Q: What surface does this nanobody cover on its target, Gel scht from the Telluria group?

Target: MKTLIAALAATLTLGAAHAADVMVQVKPTPGYHLNQQELNDLEQSFALSNGQTLKVTTDMTRIFVQVGRGSWVEIFPVAKDRFKSNAGTEFEFRDDNETVAIANFGLLPMAKAPARAMVLARR

Starting nanobody: QLQLVESGGGLVQAGGSLRLSCTASGSASRMGWFRQGPGKEREFVAYINLILGTTYYADSVKGRFTISRDNAKNTLYLQMNSLKSEDTAVYYCAARVFGSKTGFDVWGKGTRVTVSS

A model of the two together, with the target as the first chain:
């Protein structure tokens, strides 16, 4: 079990823009965990192959996705670059988060696709 | 480009209250307050996630400070109650733009708060 502490203000001089962050003490929890830089790198907007937009945002260590103007849905890391929602939508981020493959896309609120659709998204 | 302007700093007696303001010229996904006391490193005070509406506080200020936002005025507030000499610092407003890979990318110039005993 690893404790992620989003910190290192002491090394800010060269990487000030890269190391500027929020220092929060977080108790360790079981499972796969992302560090603060990995969380920051997820926050993007993607164009979906079906014409909709997927947005990803974070809140502390929690990760959320939104299709169009739908509700934000929490997703959970299951491995490096792979995430899953409680409803069963699966996400795989590729190419330094430039693209994401989404299985069971239609389970997301406001998704314009069948429940088990596979959709690609790119930045 | 996003700019942040703080105001509301000043001299206040211990036990007193002060409200800081930070007006933003554009959109951010998160906004917050950091401070740097004399001879100390910059430290986190509070922030608000503007997408989800959640707030977070450093342990040293919980129960005494309240962060809030007036969306109509695009202004972030920090209400500081029960001030202590340890709260003496330059307070910086900071913002993260959606999609930033570096966290808080935009910083105000700071406003000084001095708490006298």
């Amino acid at each position: 079990m690893k404790t992620l502490i989003a910190a290192l203000a002491a090394t800010l001089t060269l990487g000030a823009a890269h190391a500027a962050d929020v220092m929060v003490q977080v108790k360790p929890t079981p499972g796969y965990h992302l560090n603060q830089q990995e969380l920051n790198d997820l926050e993007q907007s993607f164009a979906l192959s079906n014409g909709q937009t997927l947005k990803v945002t974070t809140d502390m260590t929690r990760i959320f996705v939104q299709v169009g103007r739908g509700s934000w849905v929490e997703i959970f890391p299951v491995a490096k670059d792979r995430f899953k929602s409680n409803a069963g939508t699966e996400f795989e981020f590729r190419d330094d988060n430039e693209t994401v493959a989404i299985a069971n896309f239609g389970l997301l609120p406001m998704a314009k696709a069948p429940a088990r659709a596979m959709v690609l998204a790119r930045r | 480009q996003l700019q942040l302007v703080e105001s509301g700093g000043g001299l206040v007696q211990a036990g007193g209250s002060l409200r800081l303001s930070c007006t933003a010229s554009g959109s951010a996904s998160r906004m917050g307050w950091f401070r740097q006391g004399p001879g100390k490193e910059r430290e986190f005070v509070a922030y608000i996630n503007l997408i989800l509406g959640t707030t977070y506080y450093a342990d040293s200020v919980k129960g005494r400070f309240t962060i809030s936002r007036d969306n109509a005025k695009n202004t972030l507030y920090l209400q500081m109650n029960s001030l202590k000499s340890e709260d003496t610092a330059v307070y910086y407003c900071a913002a993260r733009v959606f999609g930033s890979k570096t966290g808080f990318d935009v910083w105000g110039k700071g406003t000084r708060v001095t708490v006298s005993s």

A: It covers a helix carrying target Q37 and N40, strands carrying T57, D59 and F64, and loop residues including E43 and W72. Numbering runs sequentially along each chain, with no antibody scheme. All structures and effects on binding here are computed, not measured.

Q: Does the nanobody bind more tightly or more loosely with L52K+R96H?

A: Far more loosely, by prediction. Binder L52 rests against target T57, D59, F64 and W72, while binder R96 hydrogen-bonds to target N40 and forms a salt bridge with E43. The candidate has no reliable pose, plausibly because lysine brings charge to an aromatic patch and histidine lacks arginine's reach.

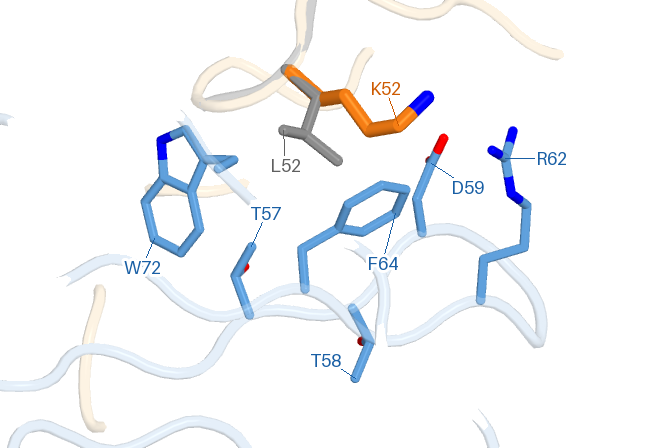
L52K overlaid on the baseline pose near target T57, F64 and W72, with the old side chain gray, the new orange and target residues blue. These views use one predicted model apiece and draw its polar contacts as dashes; a bond that most other predictions lack is treated as absent in the text.

Q: Does R96L+F98R do anything to binding?

A: Yes, it greatly weakens predicted binding, leaving no dependable pose. Leucine cannot make binder R96's polar contacts, and arginine replaces a ring lying against target E43, Q44 and S45. Either could be responsible.

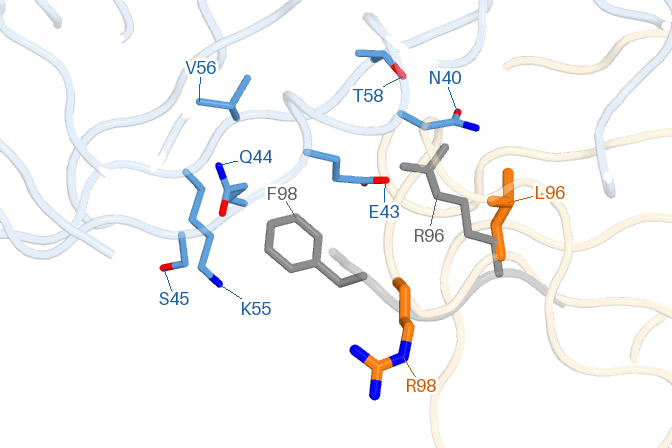
R96L+F98R on the baseline pose, near target N40, E43 and Q44.

Q: True or false: R30Y+F104V would boost affinity.

A: False; predicted affinity falls. Binder R30 pairs with target E43 and hydrogen-bonds to T58, whereas tyrosine finds no lasting partner. Binder F104 has no steady contact, and valine only grazes target G15 as the pose shifts.

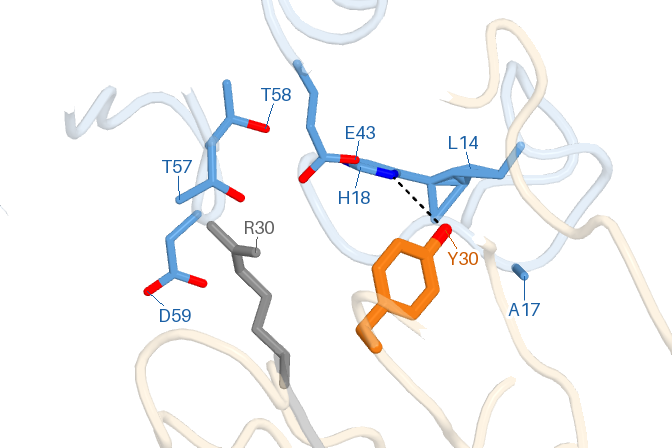
R30Y with target E43, T57 and T58.

Q: True or false: R96Y+G99M would cost some binding.

A: True, modelled binding drops. Tyrosine keeps a hydrogen bond to target N40 but loses the E43 salt bridge. Binder M99, where glycine makes little contact, meets target Q44 and bonds through its backbone to E43, and binder Y47 gains a bond to target D59. Apparently these gains do not compensate.

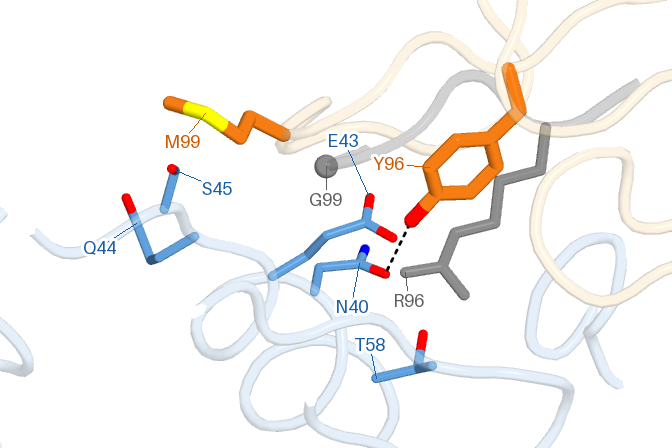
R96Y+G99M with target N40, E43 and Q44.

Q: Should I worry that Y47T+T54K might wreck binding?

A: Yes, binding is predicted to worsen sharply, with no trustworthy pose. Binder Y47 only brushes target D59 and M60, while binder T54 hydrogen-bonds to that aspartate. Lysine offers a complementary charge but may be too long.

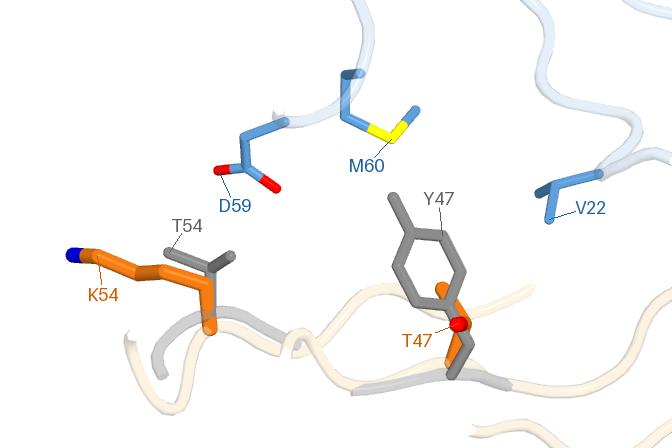
Y47T+T54K on the baseline pose, near target D59 and M60.

Q: Is the L52I+T54S candidate a weaker or stronger partner?

A: Stronger, the prediction says, and it becomes the baseline. Binder I52 keeps leucine's contacts with target T57, F64 and W72 but leaves D59, to which serine preserves threonine's hydrogen bond. The pose shifts, and binder R96 loses some contact with target N40. The contacts alone don't explain the gain.

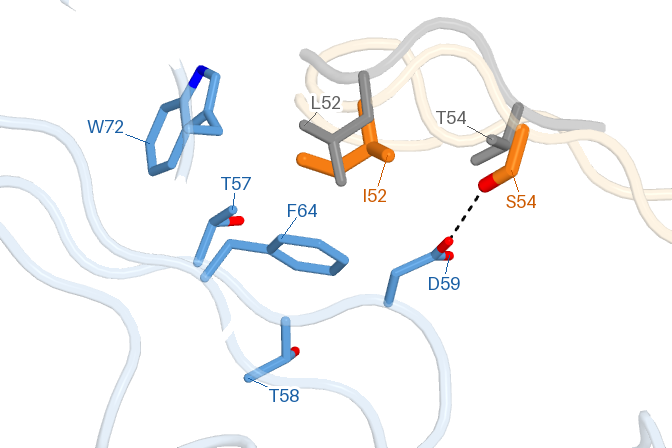
L52I+T54S with target T57, D59, F64 and W72.

Q: Does S54T+S100Y bind more tightly or more loosely than this baseline?

A: Much more loosely, as modelled, with no convincing placement. Binder S54 bonds to target D59, and binder S100 skims target N40. Threonine makes that same bond in the starting design, so the bulky tyrosine is a reasonable but unproven suspect.

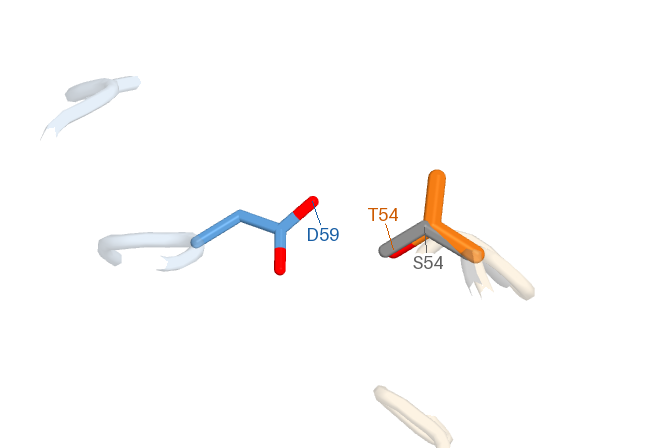
S54T on the baseline pose, beside target D59.

Q: Does T55I+G103N affect binding at all?

A: Yes, it strengthens predicted binding and is carried forward. Binder position 55 has no steady contact either way. Unlike glycine, binder N103 lies against target M23 and Q36, and its amide may help by hydrogen-bonding to Q36 and N40. In the shifted pose, binder Y47 engages target M23 and D59, while binder R30 loses its salt bridge.

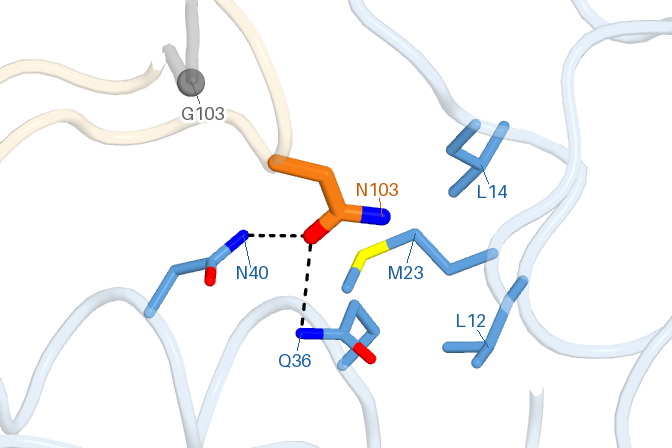
G103N with target M23, Q36 and N40.

Q: True or false: R30S+S54N would raise affinity.

A: False; computed affinity stays about level, and the baseline stands. Serine gives up binder R30's remaining bond to target T58, while binder N54 maintains the bond to target D59. This suggests that the arginine is dispensable here and an amide can replace the hydroxyl.

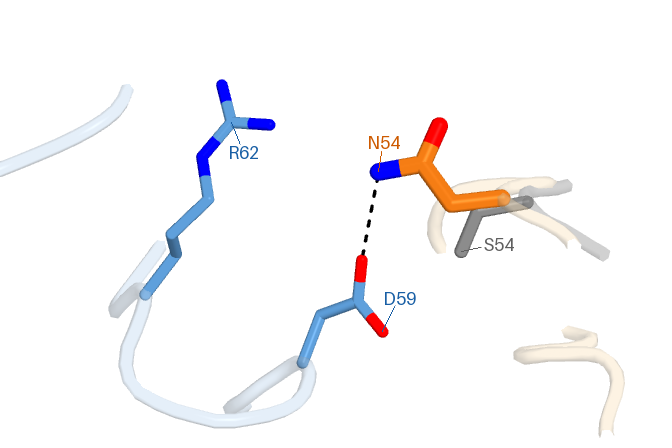
S54N with target D59 and R62.

Q: True or false: R96N+N103Y would sacrifice some binding.

A: False; binding is predicted to hold, and the baseline stays. Asparagine loses binder R96's contacts with target N40 and E43. As the pose moves, binder Y103 trades bonds to target Q36 and N40 for the backbone of T58, D59 and M60, and binder R30 regains its salt bridge to target E43, possibly compensating.

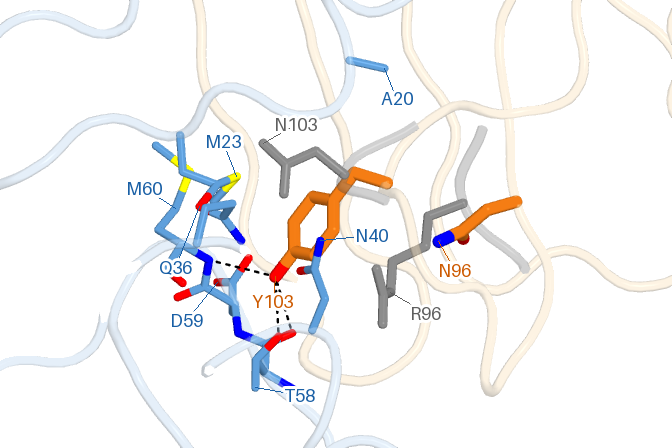
R96N+N103Y with target N40, T58, D59 and M60.

Q: I'm worried I52V+D105S might ruin binding. Should I be?

A: Yes, a large loss is expected. The smaller valine touches target D59 and F64 but gives up isoleucine's contacts with T57 and W72, perhaps underfilling the patch. Binder position 105 has no steady contact before or after, though an indirect effect is possible.

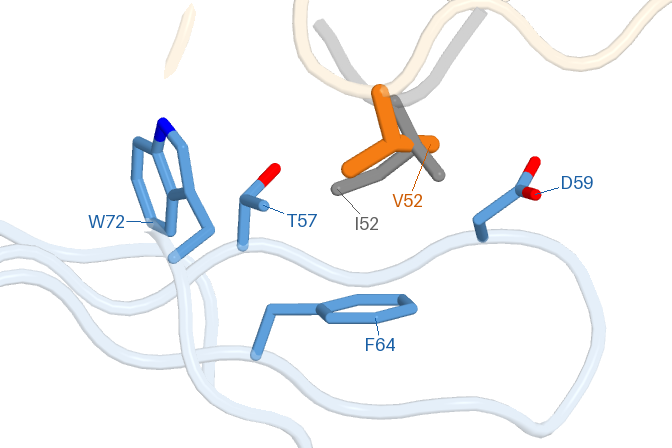
I52V with target T57, D59, F64 and W72.

Q: Does F98N+S100N make a weaker or stronger partner?

A: A far weaker one, by prediction, with no settled pose. Binder F98 lies against target E43 and Q44, whereas binder S100 hardly reaches the target. Losing the ring's broad surface seems the likelier cause.

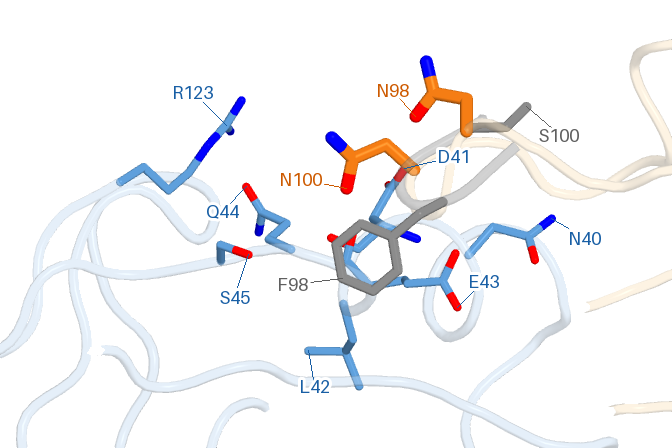
F98N+S100N on the baseline pose, near target N40, E43 and Q44.

Q: Is binding tighter or looser with R30Y+N103G?

A: Tighter, as computed, making this the baseline. Binder position 30 loses its bond to target T58, and binder position 103 its bonds to target Q36 and N40; both now only graze N40. The benefit may come from the shifted pose, where binder S29 bonds to target E43, binder S54 to target R62, and binder I52 touches target D59.

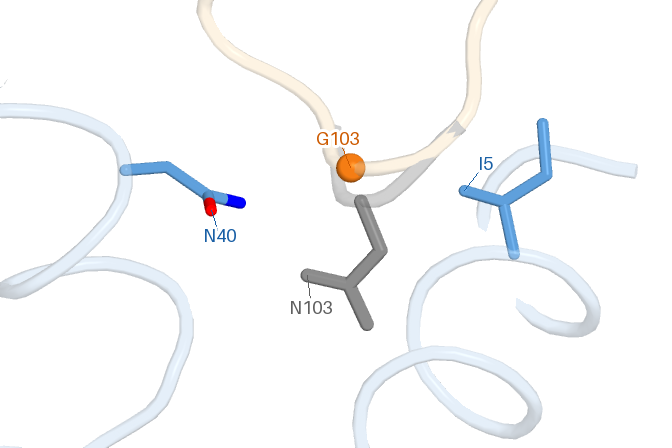
N103G near target I5 and N40, with the old binder overlaid on the new pose.

Q: Does S54D+K101V do anything to binding?

A: Yes, predicted binding weakens severely, and the placement is uncertain. Binder S54 bonds to target D59 and R62, and aspartate could repel D59. Binder K101 bonds through its backbone to target Q37 and sits near the like-charged R123; removing that charge does not rescue the pair.

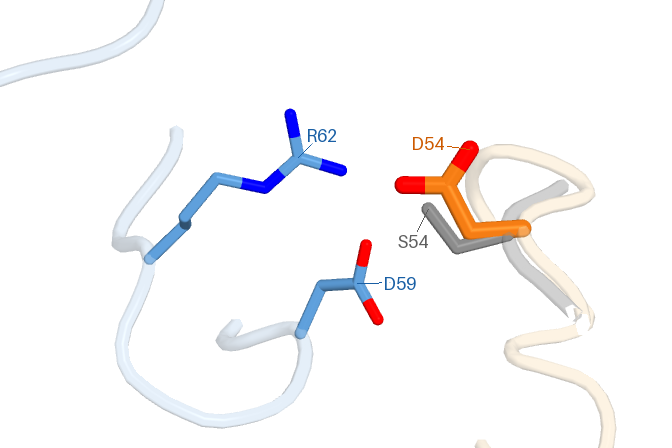
S54D on the baseline pose, near target D59 and R62.

Q: True or false: S54T+S100R would improve affinity.

A: False; modelled affinity falls steeply. Threonine keeps serine's bond to target D59 but loses R62. Arginine finds no stable partner where binder S100 brushes target N40, and the shifted pose breaks binder S29's bond to target E43. Those lost bonds may contribute.

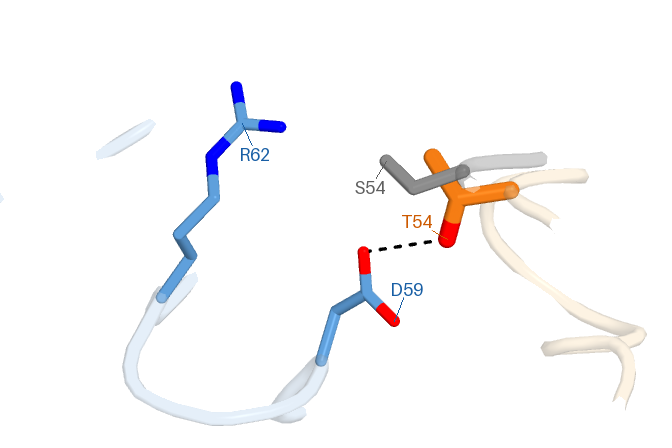
S54T with target D59 and R62.

Q: True or false: N49Y+S54K would cost binding.

A: True, a great deal by prediction, and no credible pose emerges. Binder N49 bonds to target T58's backbone and rests against D59, which binder S54 also engages. Two larger side chains may crowd this polar spot.

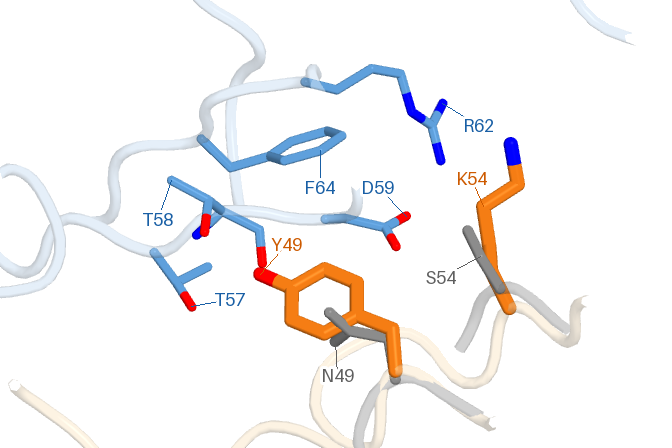
N49Y+S54K on the baseline pose, near target T58, D59 and R62.

Q: Which candidate ranks highest overall?

A: The one carrying R30Y+L52I+T54S+T55I, with position 103 back to glycine. It is predicted to bind far better than the start, with a confidently modelled interface.

Its sequence: QLQLVESGGGLVQAGGSLRLSCTASGSASYMGWFRQGPGKEREFVAYINLIIGSIYYADSVKGRFTISRDNAKNTLYLQMNSLKSEDTAVYYCAARVFGSKTGFDVWGKGTRVTVSS

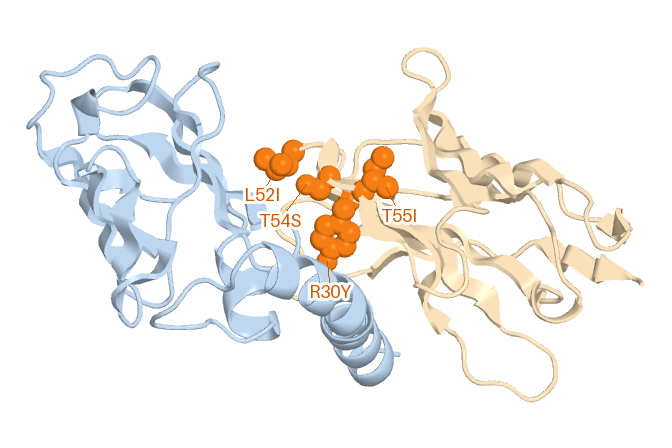
The whole final complex, target pale blue and binder pale orange, with side chains that differ from the start as orange spheres.

Q: What does this target want from a binder?

A: Changes come in pairs, so individual preferences are inferences. The predictions favor hydrophobic side chains, binder I51 and I52, over target T57 and W72, with the latter isoleucine also reaching F64. Around target T58, D59 and R62, they favor neutral hydrogen-bonding groups: binder Y47, N49 and a compact residue at 54, serine or perhaps asparagine. Around target N40, E43 and Q44, they favor binder R96's long, positive side chain and binder F98's ring, although a rearranged interface can manage without that arginine.

They disfavor candidates with charge at binder 54, lysine or valine at 52, no ring at 98, or larger residues at 100. Positions 30 and 103 appear to depend on context, so the predictions favor judging the whole pose over adding contacts at any one residue.